A glutamate on a loop of the target, a bacterial DUF4258 domain-containing protein, faces two framework arginines of our starting nanobody. The model pairs it with both through salt bridges, while the binder's CDR loops reach across neighbouring strands and loops.

Target: MRLLHDYQGVPIRLTDERLNHILEHPEMVGLEGVIGETLSQPETVLGSISDPDAHLYYRLYTATLVGEKYLCVVVKFGQEDAFVVTA

Starting nanobody: QVQLVESGGGLVQAGASLRLSCAASGSFSGISILSVGWYRQAPGKQRELVAAIISFSGTPNYADSVKGRFTISRDRAKNMVYLQMNSLKPEDTAVYYCNFDLVKRGRRYNSWGQGTQVTVSS

Backbone model:
């Protein structure tokens, strides 16, 4: 389990199970590091329309293996914690 | 909006004990609680951390000056936070504030109580 921090210093958990699931997406080189960077330095943060407790952290990456791509890190804010759901 | 009300302060002699309570009320809908704690401010000094509990780990953290004498605890079901203060010293004289470090709609903010006075006479 890893503890990341967003741009406000909010602690956000990333479990090994969730990270392994995320890493099944091979088009993202260095995905683990870019998740942390996206949370700490997002270009925009939006609330989810379908889940008011979820927030979407977006950051543009221009030099990926597939060209320019936005990374979207979805964070769920529970009552006593916050954690990465998917990326 | 979360409102915090402290109680349990008073005037006591050195060596006595006090238990402070913090009642959190209002709506917690859509609110994440990152930590709960107690701060204090003596006249002419800056507000300082006394004790805090990190919500996801439950780990308490104490200022060095109160370690072994003060105990923070929390009743999550009742949204109460307590500070048991034993072996009180005149140096503990201050206004004690309850603090909740919160997130609502992705925004981090702190909620503070009005404070409760603790005065320890020699």
């Amino acid at each position: 389990m890893r503890l990341l921090h967003d741009y406000q210093g909010v602690p956000i958990r990333l479990t090994d199970e969730r990270l392994n699931h995320i890493l099944e997406h091979p088009e993202m080189v260095g995905l683990e590091g870019v998740i942390g960077e996206t949370l700490s330095q997002p270009e925009t943060v939006l609330g989810s329309i379908s889940d008011p407790d979820a927030h979407l952290y977006y950051r543009l990456y221009t030099a990926t293996l597939v060209g320019e791509k936005y990374l979207c890190v979805v964070v769920k804010f529970g009552q006593e914690d916050a954690f990465v759901v998917t990326a | 909006q979360v409102q915090l009300v402290e109680s349990g302060g008073g005037l006591v002699q050195a060596g006595a004990s006090l238990r402070l309570s913090c009642a959190a009320s209002g709506s917690f809908s859509g609110i994440s609680i990152l930590s709960v704690g107690w701060y204090r401010q003596a006249p002419g000094k800056q507000r300082e951390l006394v004790a805090a509990i990190i919500s996801f780990s439950g780990t308490p953290n104490y200022a060095d000056s109160v370690k072994g004498r003060f105990t923070i605890s929390r009743d999550r079901a009742k949204n109460m936070v307590y500070l048991q203060m034993n072996s009180l010293k005149p140096e503990d004289t201050a206004v004690y504030y309850c603090n909740f470090d919160l997130v609502k709609r992705g925004r981090r903010y702190n909620s503070w109580g009005q404070g409760t006075q603790v005065t320890v006479s020699s």

That glutamate is Glu80, and the arginines are Arg74 and Arg76, numbering sequentially along each chain. Every structure and outcome here is predicted by a model, not measured. Each step mutates the working design, our best so far. Mutated residues always belong to the binder, and their contact partners to the target.

Q: Leu34 (CDR1) rests on target Val10 and Pro11, and Phe56 (CDR2) on Leu3 and Pro11. In CDR3, Arg105 hydrogen-bonds to His55, and Arg108 to Gln8 and Gly9. Quick sanity check on Leu34Pro+Phe56Leu+Arg105Lys+Arg108Lys: gain, loss, or wash?

A: A predicted loss. The model cannot place this variant reliably, and four simultaneous mutations obscure the cause.

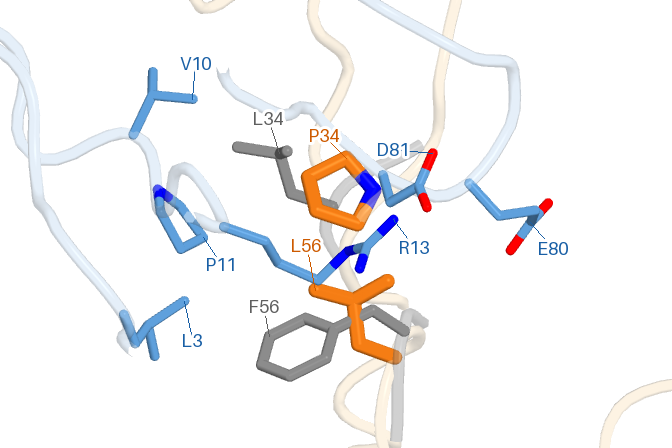
Phe56Leu and Leu34Pro overlaid on the earlier pose near Leu3, Val10 and Pro11, with old side chains gray, new ones orange and target residues blue. Only one of the repeated predictions is pictured each time, with dashes for its possible hydrogen bonds; only those that persist from model to model count as bonds in the text.

Q: Ser32 (CDR1) hydrogen-bonds to the target's Gly78 backbone and Ser55 (CDR2) to Glu80; Leu34 covers Val10 and Pro11, and Arg107 (CDR3) grazes Gln8. Would Ser32Tyr+Leu34Ile+Ser55Pro+Arg107Lys bind less well than the working design?

A: Yes, says the prediction, with no dependable pose. Proline cannot donate serine's hydrogen bond, which may contribute.

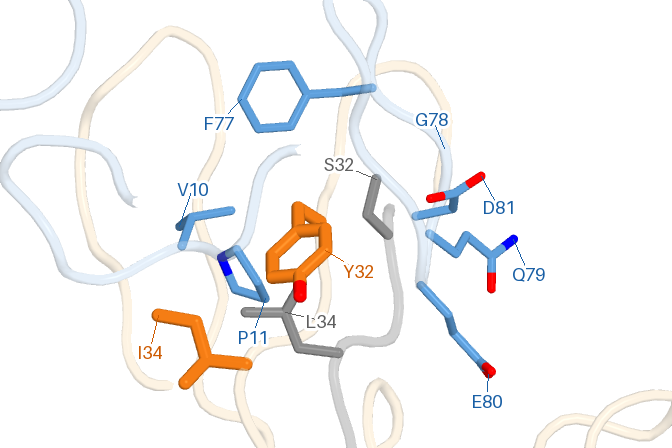
Ser32Tyr and Leu34Ile near Val10, Pro11 and Gly78.

Q: Ser32 holds the target's Gly78, and Phe56 lies against Leu3 and Pro11. What happens to binding with Ser32His+Phe56Trp?

A: Predicted binding deteriorates. Both side chains grow, but the pose is too uncertain to explain the result.

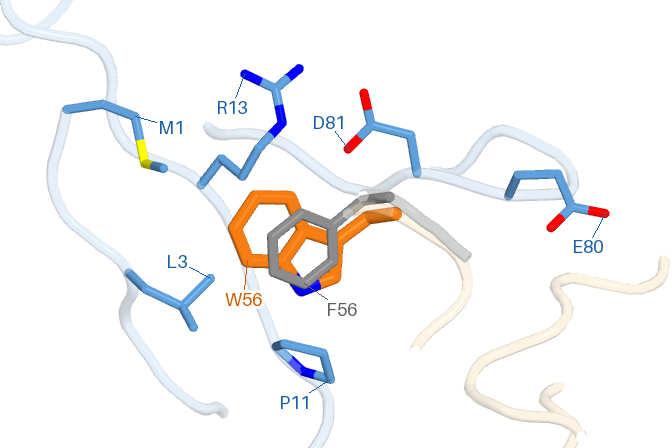
Phe56Trp near Met1, Leu3 and Pro11.

Q: Now take Phe56Ser alone, at that same Leu3 and Pro11 contact. Gain, loss, or wash?

A: A computed loss, without a settled pose. Serine is probably too small and polar to cover this hydrophobic patch.

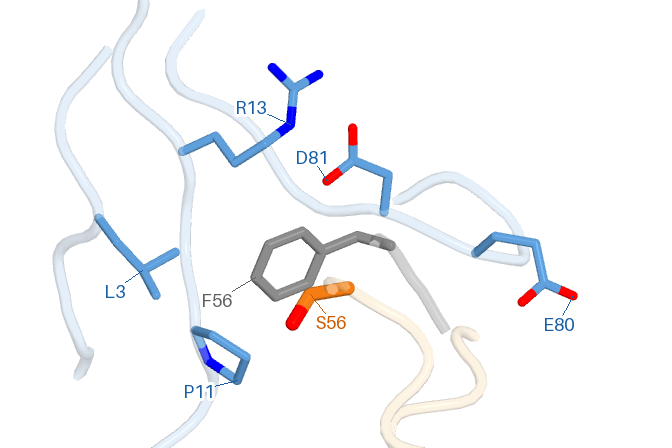
Phe56Ser near Leu3 and Pro11.

Q: Val103 (CDR3) sits against target Val10 and Phe77, and Arg105 makes a backbone hydrogen bond with His55. Would Val103Phe+Arg105Lys bind less well?

A: Yes, in the model, which finds no convincing placement. A ring may crowd valine's spot, though the lysine could also be responsible.

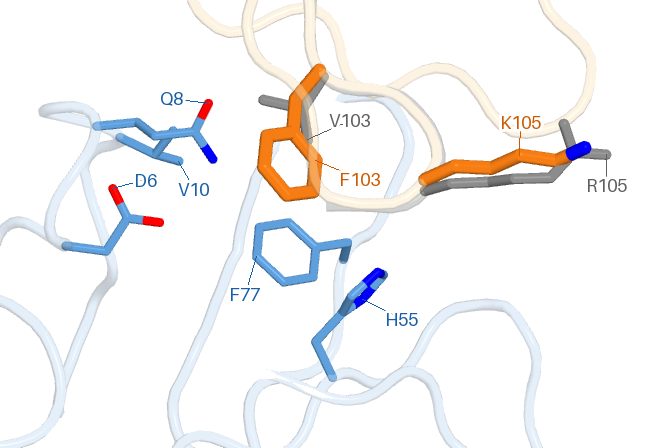
Val103Phe and Arg105Lys near Val10, His55 and Phe77.

Q: In CDR1, Gly30 just brushes target Asp53, and Ile31 skims Gly78 and Gln79. What happens with Gly30Ser+Ile31Met?

A: Predicted binding deteriorates, and the pose is unclear. Such light contacts don't explain why.

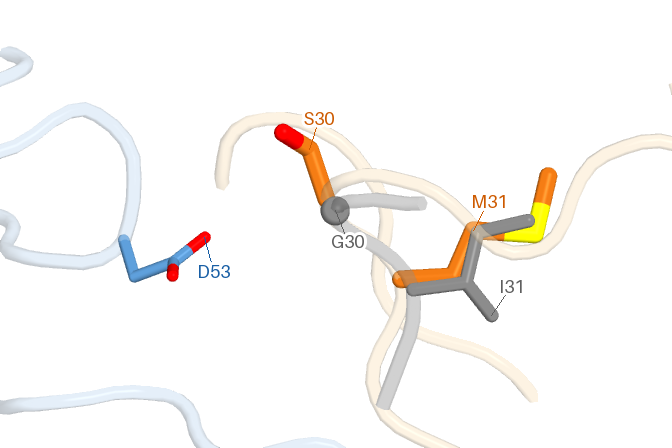
Ile31Met and Gly30Ser with Asp53.

Q: Ser32 bonds to target Gly78, Phe56 covers Leu3 and Pro11, Arg107 grazes Gln8, and Asp101 (CDR3) has no stable partner. Quick check on Ser32Leu+Phe56Tyr+Asp101Glu+Arg107Gln: gain, loss, or wash?

A: A modelled loss, with no trustworthy pose. Leucine lacks serine's hydroxyl, but no single mutation can be blamed.

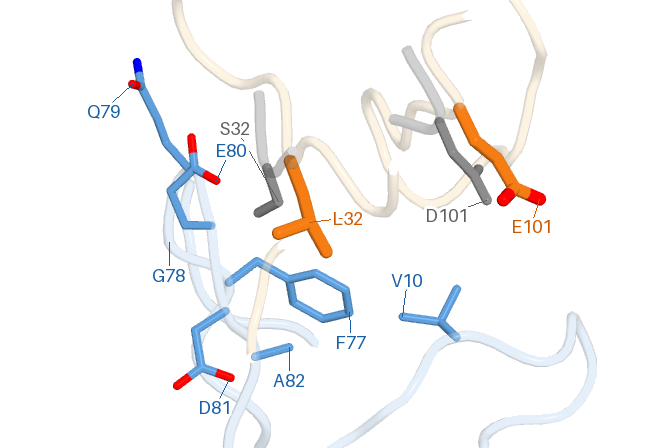
Ser32Leu and Asp101Glu near Val10, Phe77 and Gly78.

Q: Gly106 (CDR3) makes backbone hydrogen bonds with target Gln8 and His55. Phe56 covers Leu3 and Pro11, while Gly30 and Arg107 lightly touch Asp53 and Gln8, respectively. Would Gly30Arg+Phe56Trp+Gly106Leu+Arg107Glu bind less well?

A: No, it is predicted to bind better, and becomes the working design. Trp56 spreads across Met1, Leu3, Pro11, Arg13 and Asp81, with a backbone hydrogen bond to Glu80. Leu106 keeps the Gln8 bond and nestles against Val45, Leu46 and His55, although its own and Arg105's bonds to His55 disappear.

Arg30 meets Pro52, and Glu107 still only grazes Gln8. Added hydrophobic packing is a plausible reason, though tryptophan was also part of an earlier loss and cannot take sole credit.

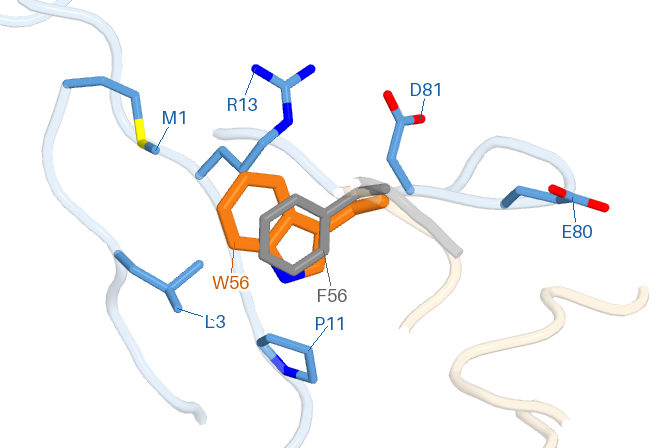
Phe56Trp near Met1, Leu3, Pro11, Arg13, Glu80 and Asp81.

Q: Ser32 bonds to target Gly78, and Ile33 (CDR1) pairs backbones with Gln79. Leu34 covers Val10 and Pro11, and Val103 meets Val10 and Phe77. What happens with Ser32Val+Ile33Val+Leu34Ala+Val103Leu?

A: Predicted binding deteriorates sharply, leaving no reliable pose. Losing a hydroxyl while reshaping the packing around Val10 may be too much at once.

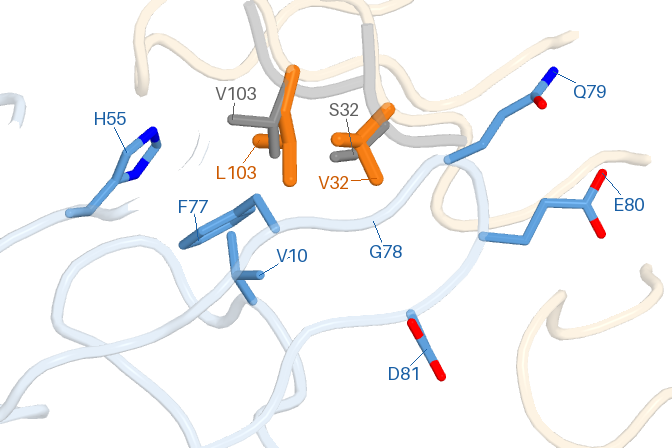
Val103Leu and Ser32Val overlaid on the earlier pose near Val10, Phe77 and Gly78.

Q: Leu34 rests on target Val10 and Pro11, while Lys104 (CDR3) makes no lasting contact. Leu34Val+Lys104Arg: gain, loss, or wash?

A: A predicted gain, and both mutations stay. Val34 touches Pro11, Arg104 remains unpartnered, and Ser55 regains a hydrogen bond to Glu80. The smaller valine might let neighbouring loops settle, but the contacts offer little explanation.

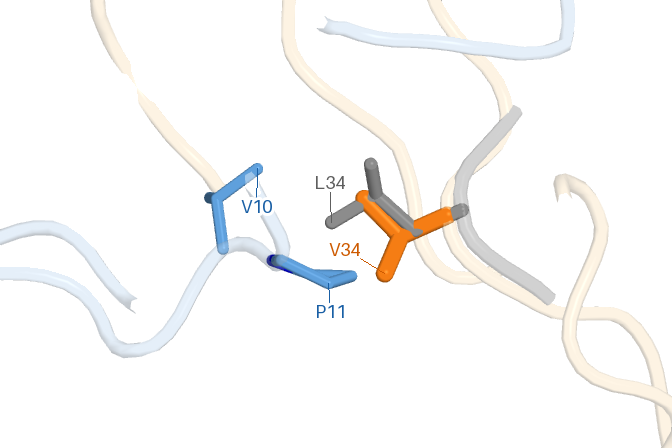
Leu34Val near Val10 and Pro11.

Q: Ser32 still hydrogen-bonds to the target's Gly78 backbone. Would Ser32His alone bind less well?

A: No, the model expects better binding, so we keep it. His32 retains that bond and adds packing against Phe77, Asp81 and Ala82. Nearby, Ile33 now leans on Gln79 and Val34 reaches Val10.

Histidine probably suits this spot because its ring can both hydrogen-bond and fill space. Ser32His+Phe56Trp lost on the starting design, so the benefit appears to depend on the other mutations now present.

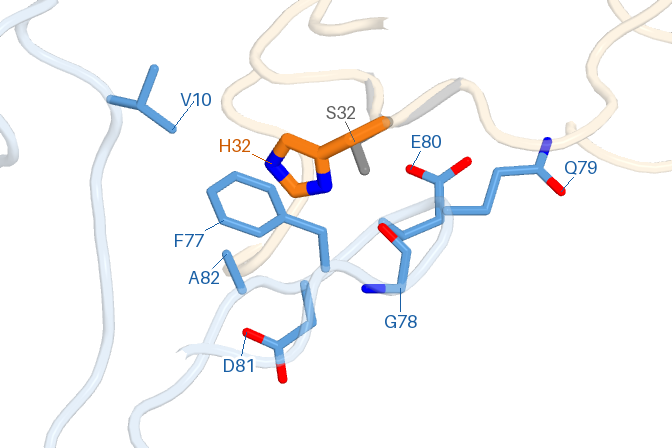
Ser32His near Phe77, Gly78, Asp81 and Ala82.

Q: Phe28 and Ile31 (CDR1) skim target Gln79, His32 holds Gly78 and its neighbours, and Leu106 covers Val45, Leu46 and His55. What happens with Phe28Met+Ile31Phe+His32Tyr+Leu106Trp?

A: Predicted binding falls steeply, and the model cannot settle on a pose. The larger rings may overfill snug sites.

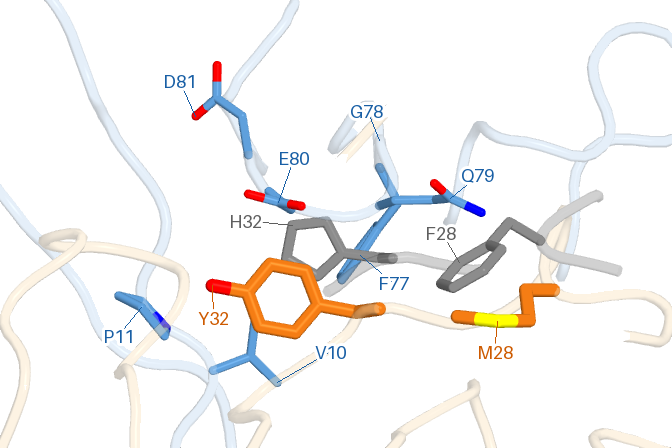
His32Tyr and Phe28Met near Phe77, Gly78 and Gln79.

Q: Arg30 lies against target Pro52, while Ser29 (CDR1), Thr59 and Pro60 (CDR2) have no steady partners. Sanity check on Ser29Arg+Arg30Asn+Thr59Ser+Pro60Ile: gain, loss, or wash?

A: A computed gain, and all four carry forward. Asn30 keeps Pro52 and hydrogen-bonds to Asp53, while binder Arg76 now also packs against Glu80. The other three remain unpartnered. An amide donating to a carboxylate is an attractive explanation, though indirect effects on loop shape are possible.

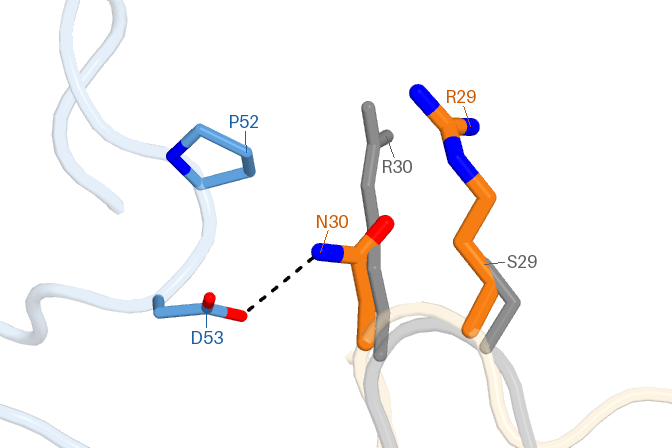
Arg30Asn and Ser29Arg with Pro52 and Asp53.

Q: Asn30 bonds to target Asp53, Ser55 touches Glu80, Leu106 covers Val45, Leu46 and His55, and Arg108 bonds to Gln8 and Gly9. Would Asn30Ile+Ser55Tyr+Leu106Phe+Arg108Leu bind less well?

A: Yes, much less well by prediction, with no credible pose. Removing hydrogen-bonding side chains at 30 and 108 may contribute, as may the bulkier rings.

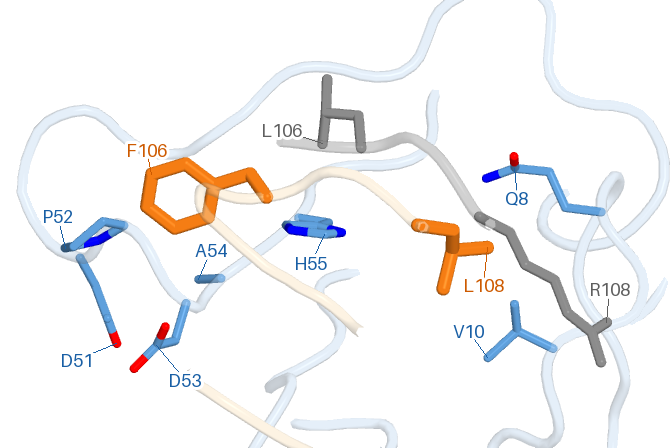
Leu106Phe and Arg108Leu overlaid on the earlier pose near Gln8, Val10 and His55.

Q: His32, Ile33 and Ser55 line the target's Gly78 to Asp81 loop, and Leu106 sits against Val45, Leu46 and His55. What happens with His32Gln+Ile33Glu+Ser55Lys+Leu106Phe?

A: Modelled binding deteriorates badly, and placement is uncertain. Lost histidine packing and an added acid near an acidic loop are both suspects.

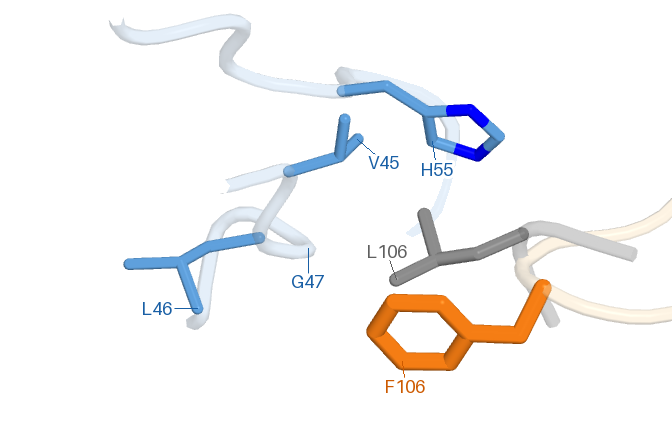
Leu106Phe overlaid on the earlier pose near Val45, Leu46 and His55.

Q: Trp56 spans target Met1, Leu3, Pro11, Arg13 and Asp81. Leu106 covers Val45, Leu46 and His55, with backbone bonds to Tyr7 and Gln8. Trp56Phe+Leu106Gly restores the starting residues: gain, loss, or wash?

A: A large predicted loss. Phe56 keeps most contacts but misses Met1, and Gly106 retains only the Gln8 bond. Binder His32 and Arg76 stop packing on Glu80, though Ser55 hydrogen-bonds to it. The pair evidently matters, and the vanished packing at 106 is the likelier cause, but this step doesn't separate them.

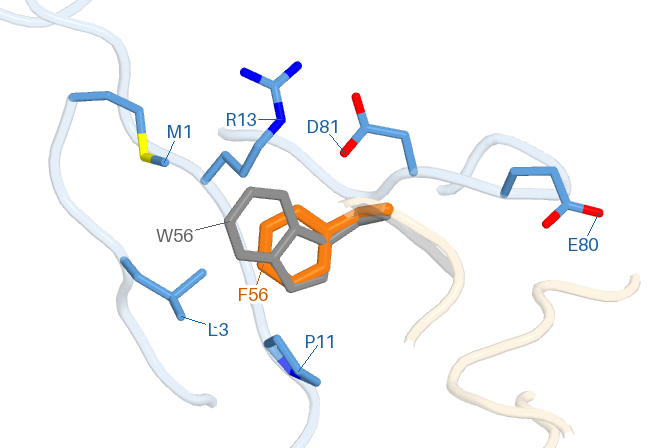
Trp56Phe near Met1, Leu3 and Pro11.

Q: Asn30 holds target Pro52 and Asp53, His32 holds Gly78 and its neighbours, Leu106 covers Val45, Leu46 and His55, and Ile60 is unpartnered. Would Asn30Gly+His32Asn+Ile60Thr+Leu106Pro bind less well?

A: Yes, far less well in the model, with no firm pose. Three contacting side chains shrink, and proline cannot donate a backbone hydrogen bond, so several losses probably combine.

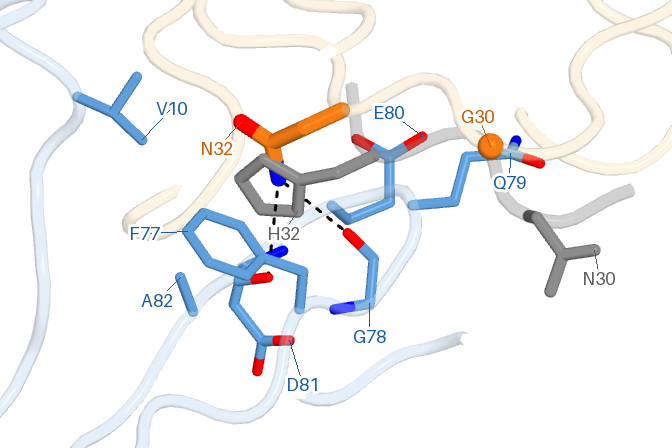
His32Asn and Asn30Gly near Phe77, Gly78 and Asp81.

Q: Asn30 hydrogen-bonds to target Asp53, while Leu106 touches Val45, Leu46 and His55 and bonds to Tyr7 and Gln8. What happens with Asn30Asp+Leu106Ile?

A: Predicted binding deteriorates. Asp30 puts a negative charge beside Asp53, and Ile106 loses Leu46 and the Tyr7 bond, although Arg105 recovers its bond to His55. Repulsion and a poorer fit for the branched side chain could both contribute.

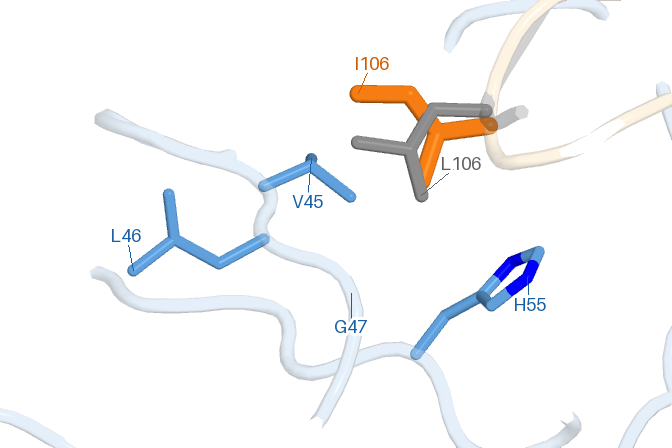
Leu106Ile near Val45, Leu46 and His55.

The best design is therefore the one from step 13, predicted to bind far better than the start, with a confidently modelled interface.

Final nanobody: QVQLVESGGGLVQAGASLRLSCAASGSFRNIHIVSVGWYRQAPGKQRELVAAIISWSGSINYADSVKGRFTISRDRAKNMVYLQMNSLKPEDTAVYYCNFDLVRRLERYNSWGQGTQVTVSS

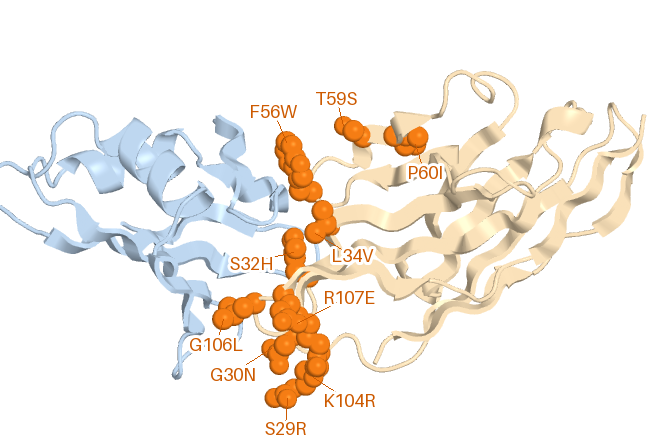
The final complex, with the target pale blue, the binder pale orange and side chains that differ from the start as orange spheres.

So what does this target want? The predictions favor Trp56 across the Met1, Leu3 and Pro11 patch, Leu106 against Val45, Leu46 and His55, and compact valines at binder positions 34 and 103 beside Pro11 and Val10. His32 supplies packing and a hydrogen bond at Gly78, and neutral Asn30 partners Asp53. The favored designs also retain Arg74, Arg76 and a small Ser55 at Glu80, Ile33's backbone pairing with Gln79, and Arg108's bonds to Gln8 and Gly9.

The predictions argue against a small polar residue at 56 and, less certainly because those mutations came in groups, against an acid at 30, bigger rings at 32, or replacing Leu106.